The starting design was a 114-residue nanobody (VHH) directed against a putative bacterial pterin-4-alpha-carbinolamine dehydratase.

Target sequence: MPETLNPQQFNDLDNWDVDEKGQKISRSFKFKDFKEAWAFMSKCADYAEKMDHHPEWSNVYNKVEVTLTTHDAGGLTQKDLHLAQAMNSFSG

Starting nanobody: QVQLVETGGGLVQPGGSLRLSCTASGFTLSDYYNTWYRQAPGKQRELVAVIWDKDGSQNYTDSVRGRFTISRDNTKNMVYLQMNSLKPEDTAVYYCNVPNGDSWGQGTQVTVSS

Folding the sequences together gives this model.
């Protein structure tokens, strides 16, 4: 059973919002165009698949909306934090 | 049995440099993208750098971009982190990892202090 994290453990995570219940984090990413948004999503998909942890997300043109949570744990875990950190690094 | 071992940490003055090394046993590092993480006291582990298995491209967290370089030597099954222009805020235990690794090694301590 993965250990859940509380909202304070996400204090150093830039640009992500923790929901009111402390169970999900979300971020909106905006890119120059669709090609850049898709390249970002492709890197994220590969990373997510290899860590066996996948986002809830959508894409419209140059925007990618992402929500992370760990369903098995009913909240946030280290996998959510690490995937969010990776997405931040891929967007830079 | 899969294991990652970090070496190369130490005490260094601000502005100094260190090179960290990561060796793997039980698998080939180049079959996966490789990461460096760090953990300062009282904080969560944070991603520092990624090197991609497909094309060797690299990504960095903003706080180290331009100062740190991740690299890989496939013939030695090793990943490196070259850290230049070190700052006190870089003080942490540094860990290498692969995406689906459940166990973490001991890490290597980097201390930047005047």
């Amino acid at each position: 059973m993965p250990e859940t994290l509380n909202p304070q453990q996400f204090n150093d995570l830039d640009n992500w919002d923790v929901d009111e219940k402390g169970q999900k984090i979300s971020r909106s990413f905006k890119f120059k165009d669709f090609k850049e948004a898709w390249a970002f999503m492709s890197k994220c998909a590969d990373y997510a698949e290899k860590m066996d942890h996948h986002p809830e997300w959508s894409n419209v043109y140059n925007k990618v909306e992402v929500t992370l949570t760990t369903h098995d744990a009913g909240g946030l875990t280290q996998k959510d934090l690490h995937l969010a950190q990776a997405m931040n690094s891929f967007s830079g | 049995q899969v294991q990652l071992v970090e070496t190369g940490g130490g005490l260094v003055q601000p502005g100094g440099s260190l090179r960290l090394s990561c060796t793997a046993s039980g698998f080939t590092l180049s079959d996966y993208y490789n990461t460096w993480y760090r953990q300062a006291p009282g904080k969560q582990r944070e991603l520092v750098a990624v090197i991609w298995d497909k094309d060797g491209s690299q990504n960095y967290t903003d706080s180290v971009r331009g100062r740190f370089t991740i690299s890989r030597d496939n013939t030695k099954n090793m990943v490196y982190l070259q850290m230049n222009s070190l700052k006190p805020e870089d003080t942490a235990v540094y860990y290498c990892n692969v995406p689906n690794g459940d166990s973490w090694g001991q890490g290597t301590q980097v201390t930047v202090s005047s």

All structures and binding outcomes described here were computed, and none was measured. Residues are numbered sequentially along each chain, without an antibody numbering scheme.

The nanobody lay across two helical stretches of the target. On the first, binder Y33, T35, V50 and W52 surrounded target Y47, binder D53 formed a salt bridge with target K50, and P99 and N100 of CDR3 rested on target M51. On the second, CDR2 residue N59 met target S89 and F90, while framework residues Y37, R45, L47 and W104 covered target H82, Q85 and A86. Each design was made by mutating the incumbent, the best nanobody up to that point, and was compared with it.

## Design 1: N59→S

Binder N59 packed against target S89 and F90 and formed hydrogen bonds with target K43 and the S89 backbone. The N59→S variant looked like a better binder in the prediction and became the incumbent.

Serine kept the packing but neither hydrogen bond, and binder Y37 lost its hydrogen bond to target Y47. These losses did not explain the gain, although they suggested that the bonds were dispensable in this setting.

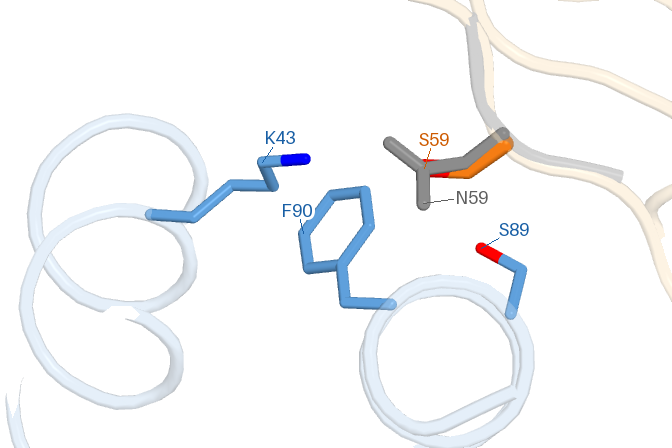
N59→S beside target K43, S89 and F90, with the old side chain gray, the new one orange and target residues blue. In every panel, a dashed line is a polar contact in that particular model; the text goes by what most predictions agree on, which may be fewer bonds.

## Design 2: Y33→E/N100→E

In the incumbent, Y33 of CDR1 hydrogen-bonded to target D46 and packed against D46, Y47 and K50, while binder N100 touched target M51. The model estimated that Y33→E/N100→E greatly diminished binding, and the pair was discarded.

No reliable pose emerged. Glutamate at 33 would remove an aromatic surface and bring negative charge near target D46, a plausible cost that could not be separated from the change at 100.

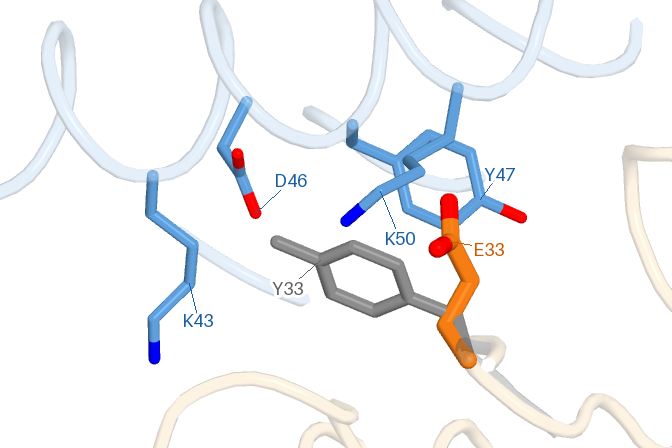
Y33→E, laid onto the incumbent's pose, with target K43, D46, Y47 and K50.

## Design 3: G56→D/S59→N

Binder G56 in CDR2 had no persistent contact, and S59 lay against target S89 and F90. G56→D/S59→N was predicted to destabilize binding and was not retained.

D56 also stayed clear of the target, while N59 recovered its hydrogen bonds to target K43 and the S89 backbone. Since this reversed the first mutation, the reversal alone might have accounted for the decline, leaving the effect of D56 unknown.

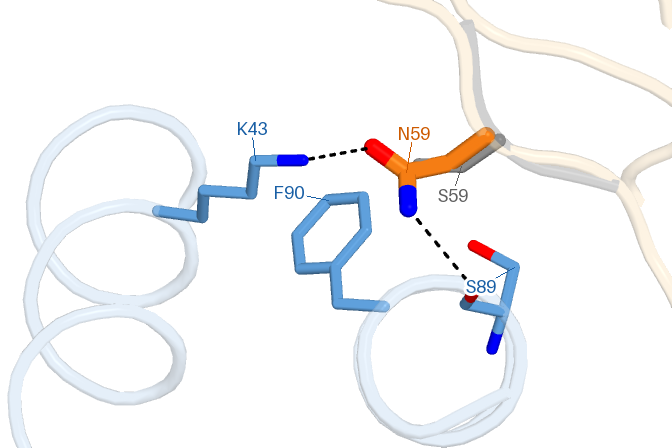
S59→N with target K43, S89 and F90.

## Design 4: P99→V/G101→N

In CDR3, P99 packed against target Y47, K50 and M51, whereas G101 made no lasting contact. Relative to the incumbent, P99→V/G101→N gave a better predicted binder, and both mutations were carried forward.

Valine touched the same three residues, N101 gained no partner, and a salt bridge between binder K43 and target D12 disappeared. Valine may have fitted the largely nonpolar patch better, or replacing proline and glycine may have altered the loop's conformational preferences. Neither mutation could be credited alone.

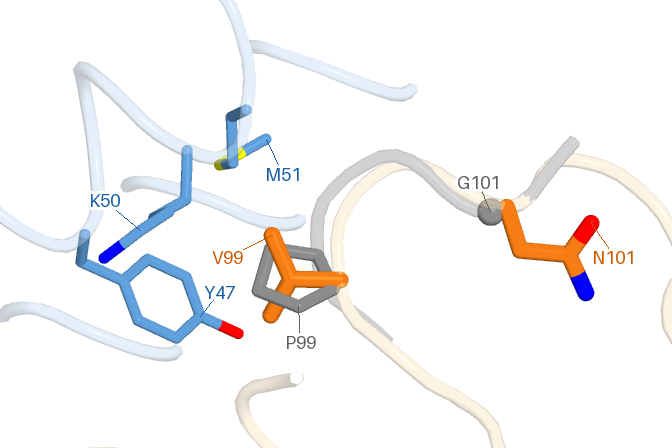
P99→V/G101→N with target Y47, K50 and M51.

## Design 5: Y33→F/V99→I

Binder Y33 offered its ring to target D46, Y47 and K50 and its hydroxyl to D46, and V99 sat against target Y47, K50 and M51. With Y33→F/V99→I, the modelled complex was much weaker, so the incumbent stood.

Both new residues kept their packing partners, but phenylalanine could not hydrogen-bond to target D46. The missing hydroxyl was a likely cause, though crowding by isoleucine's extra carbon was also possible.

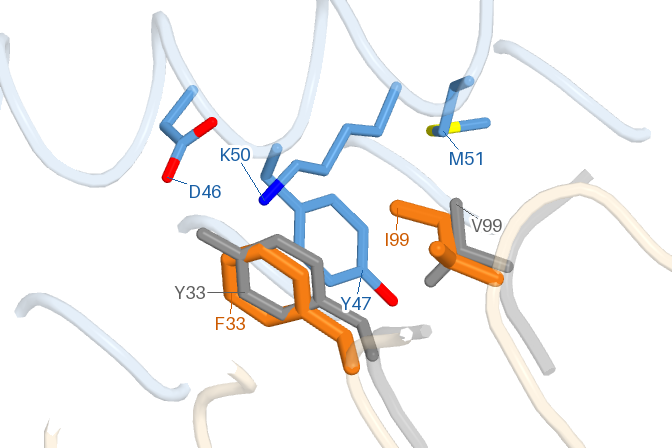
Y33→F/V99→I with target D46, Y47, K50 and M51.

## Design 6: S59→W/V99→D

Binder S59 adjoined target S89 and F90, and V99 covered target Y47, K50 and M51. The S59→W/V99→D variant looked far worse computationally and was dropped.

The model could not place it with confidence. Tryptophan may have been too large for a site that accommodated serine, and burying aspartate against tyrosine and methionine would be costly even with a lysine nearby.

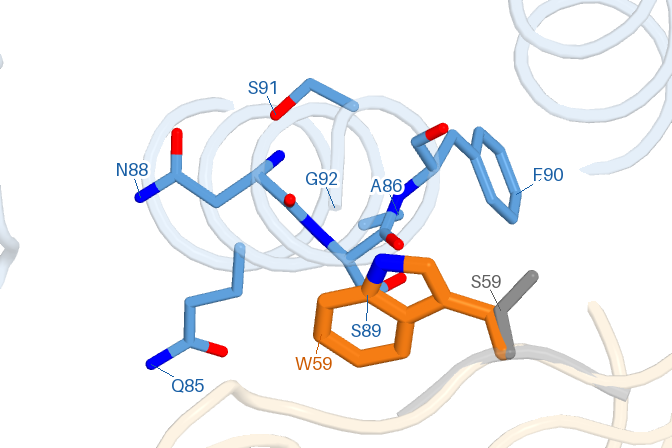
S59→W, superimposed on the incumbent's pose, with target Q85, A86, S89, F90 and their neighbours.

## Design 7: T35→I/S59→I

Binder T35 only grazed target Y47, while S59 packed against target S89 and F90. The model estimated a large loss of binding for T35→I/S59→I, and neither mutation was kept.

The isoleucines reached the same partners as their predecessors, and framework R65 lost contact with target G92. Added hydrophobic bulk thus found no new partner, but the contacts did not account for so large a decline.

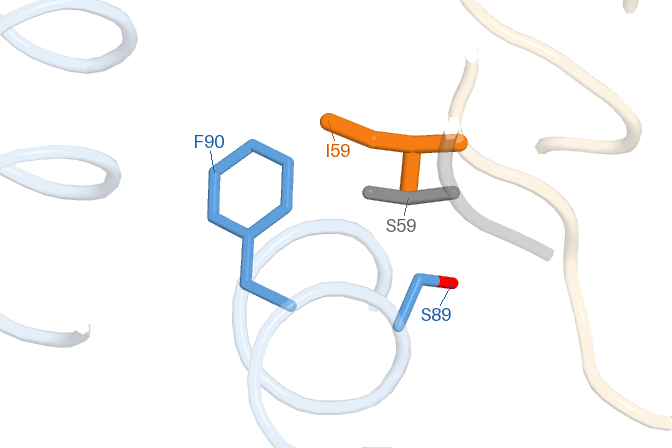
S59→I with target S89 and F90.

## Design 8: V99→R/N100→D

Binder V99 and N100 shared target M51, with V99 also touching target Y47 and K50. V99→R/N100→D was computed to be strongly destabilizing and was rejected.

R99 kept only target K50, a residue of like charge. D100 retained M51 and added a hydrogen bond to target H82, but binder Y33 lost target D46, and the backbone bond from binder R45 moved from target Q85 to H82. The nanobody appeared to have shifted, perhaps because arginine could not fill valine's nonpolar seat.

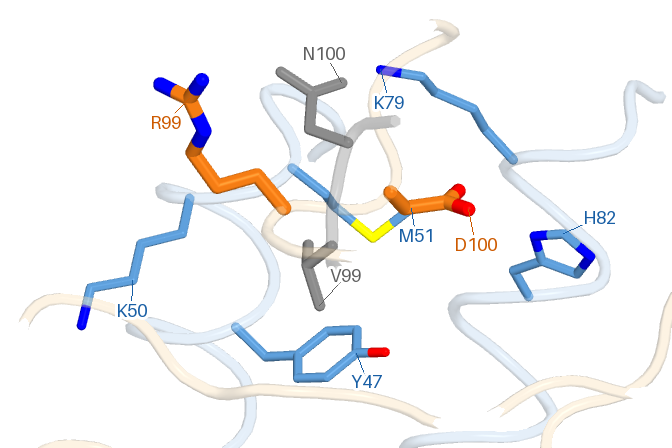
V99→R/N100→D with target Y47, K50, M51, K79 and H82.

## Design 9: Y33→L/W52→Y

Binder Y33 engaged target D46, Y47 and K50, and W52 of CDR2 lay against target K43 and F90. Y33→L/W52→Y made the nanobody a much poorer predicted binder, leaving the incumbent in place.

L33 retained target Y47 and K50 but lost D46 entirely. Y52 packed against target D46 and F90 and hydrogen-bonded to the target K43 backbone. As in design 5, the decline accompanied loss of the bond from Y33 to target D46, although the second mutation again prevented firm attribution.

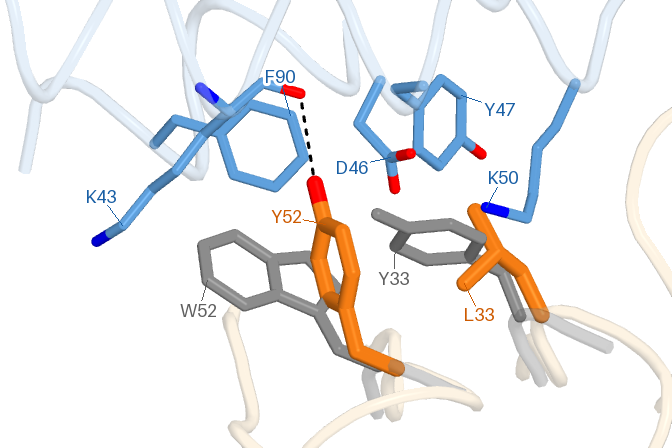
Y33→L/W52→Y with target K43, D46, Y47, K50 and F90.

## Design 10: W52→F/S59→K

Binder W52 and S59 both touched target F90, with W52 also reaching target K43 and S59 reaching target S89. When W52→F/S59→K was introduced, the predicted complex was far weaker, and the design was set aside.

F52 preserved tryptophan's partners, while K59 extended to target K43 as well as S89 and F90. Repulsion between the two lysines was a reasonable explanation, though a poorer fit of phenylalanine could not be excluded.

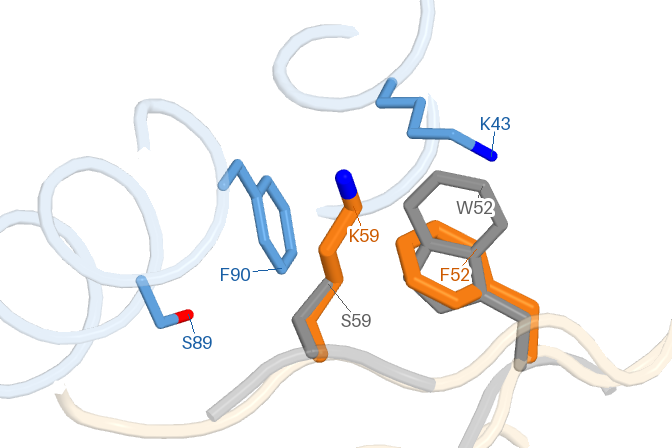
W52→F/S59→K with target K43, S89 and F90.

## Design 11: K54→S

Binder K54 in CDR2 formed a salt bridge with target D46. The K54→S variant looked like a worse binder in the model and was not adopted.

Serine made no stable contact. Because this was the only mutation, the result suggested that position 54 contributed by reaching target D46, which short, uncharged serine failed to do.

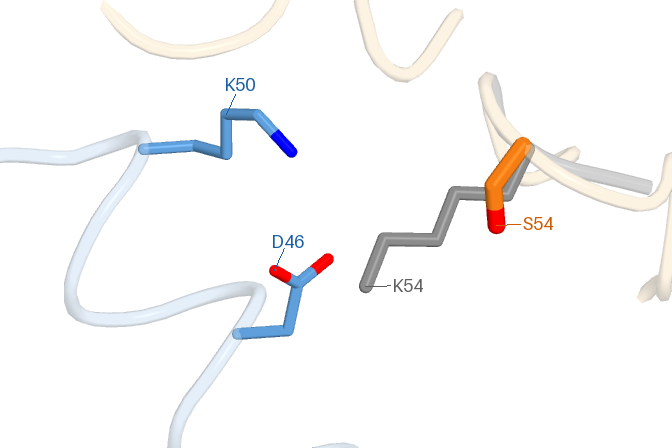
K54→S with target D46 and K50.

## Design 12: Y33→S

Binder Y33 still spanned target D46, Y47 and K50, hydrogen-bonding to the first. The model estimated that Y33→S sharply diminished binding, so tyrosine stayed.

The variant had no dependable pose. This single mutation isolated the importance of Y33: serine also carries a hydroxyl, but presumably lacked both the reach to deliver it and the ring to pack against the helix.

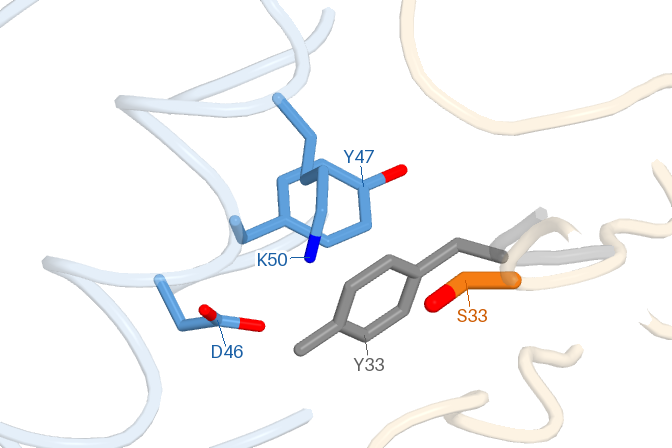
Y33→S, placed on the incumbent's pose, with target D46, Y47 and K50.

## Design 13: V99→Q

Binder V99 nestled among target Y47, K50 and M51. The predicted effect of V99→Q was a large destabilization, and valine was retained.

Like arginine, glutamine touched only target K50. Binder N100 also lost target M51, and binder K54 came near the like-charged target K50. A long polar side chain apparently could not replace compact nonpolar packing, and it unsettled nearby contacts.

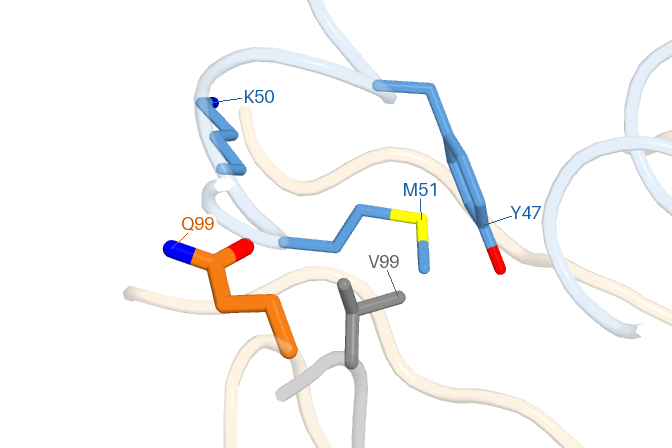
V99→Q with target Y47, K50 and M51.

## Design 14: V50→A/S59→G

Binder V50 in CDR2 brushed target Y47 and S89, and S59 rested on target S89 and F90. Relative to the incumbent, V50→A/S59→G was a poorer binder by computation and went no further.

Both smaller residues made only marginal contact. Binder W52 moved from target K43 and F90 toward D46 and K50, taking over the hydrogen bond to D46 from binder Y33. Trimming these side chains may have left a gap that let their neighbours slip.

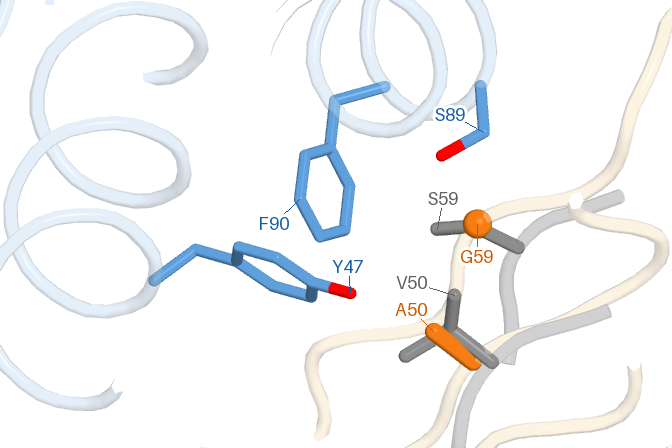
V50→A/S59→G with target Y47, S89 and F90.

## Design 15: W52→S/S59→N

Binder W52 leaned on target K43 and F90, beside S59 on target S89 and F90. With W52→S/S59→N, the modelled complex was tighter, and this design became the incumbent.

S52 had no consistent contact, while N59 packed against target S89 and F90 and hydrogen-bonded to the S89 backbone. Asparagine had fared worse than serine while W52 was present, so removing the large ring may have let it settle more favorably. That coupling remained an inference, since W52→S was not tested alone.

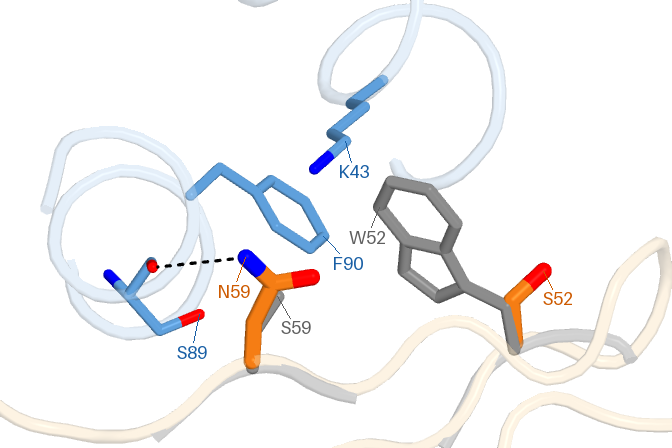
W52→S/S59→N with target K43, S89 and F90.

## Design 16: D53→E/K54→N

Binder D53 formed a salt bridge with target K50 but lay near the like-charged target D46, with which binder K54 was paired. The D53→E/K54→N variant looked neither better nor worse in the prediction, so the incumbent was kept.

E53 maintained the salt bridge without the close approach to target D46, and N54 hydrogen-bonded to D46. Reduced repulsion may have offset the weaker pairing at 54. Unlike serine, asparagine still engaged the target.

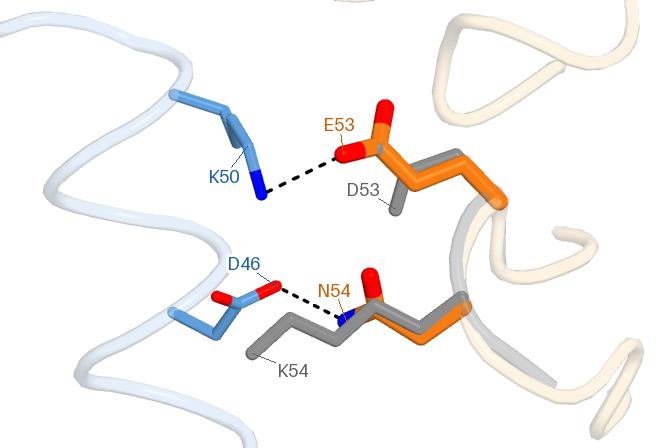
D53→E/K54→N with target D46 and K50.

## Design 17: V50→F/D53→N

Binder V50 lightly touched target Y47, S89 and F90, and D53 was paired with target K50. The model estimated that V50→F/D53→N severely reduced binding, and the pair was rejected.

F50 packed against target Y47, A86, S89 and F90, but binder R45 lost its backbone bond to target Q85, and binder N59 its packing on target S89. N53 scarcely reached target K50. The ring may have wedged the surfaces apart while the neutral amide gave up a salt bridge.

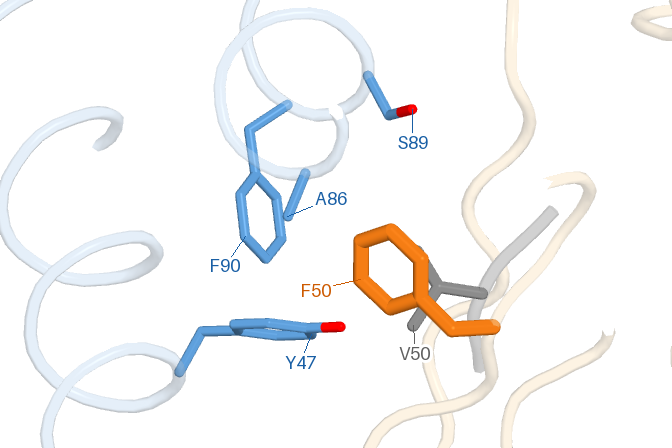
V50→F with target Y47, A86, S89 and F90.

## The final design and the target's preferences

Design 15 was the best overall, with a confidently modelled interface and far better predicted binding than the start. It carried W52→S/P99→V/G101→N, position 59 having returned to asparagine.

Final nanobody: QVQLVETGGGLVQPGGSLRLSCTASGFTLSDYYNTWYRQAPGKQRELVAVISDKDGSQNYTDSVRGRFTISRDNTKNMVYLQMNSLKPEDTAVYYCNVVNNDSWGQGTQVTVSS

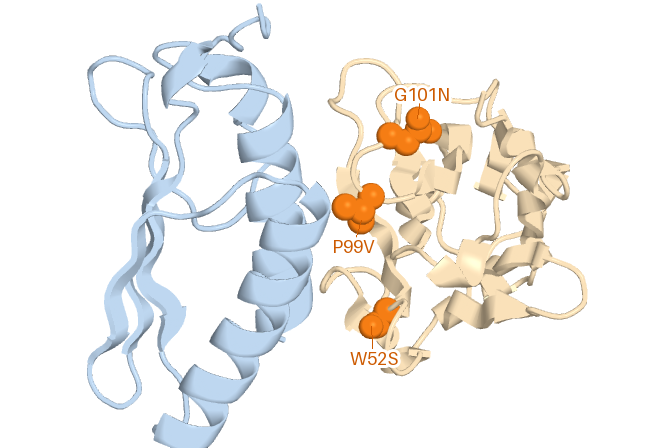
The whole final complex, with the target pale blue, the binder pale orange and side chains that differ from the start as orange spheres.

The predictions favored an interface centered on target D46, Y47, K50 and M51. Binder position 33 called for tyrosine, with a ring for packing and a hydroxyl for target D46, and position 99 for compact, nonpolar valine. Beside them, the model favored an acid at 53 for target K50 and a residue at 54 able to reach target D46, preferably lysine unless 53 changed too. Near target S89 and F90, it preferred a small polar residue at 59: serine alongside W52, or asparagine alongside S52. Framework Y37, R45 and L47 held target H82, Q85 and A86, but were never varied.

The predictions argued against replacing Y33 or putting a long polar side chain at 99. Paired mutations also cautioned, less conclusively, against charge at 99, bulk at 35, 50 or 59, lysine near target K43, and trimming 50 and 59 together. Additional contacts were often a poor guide, and fit around the central tyrosine and valine appeared to matter more.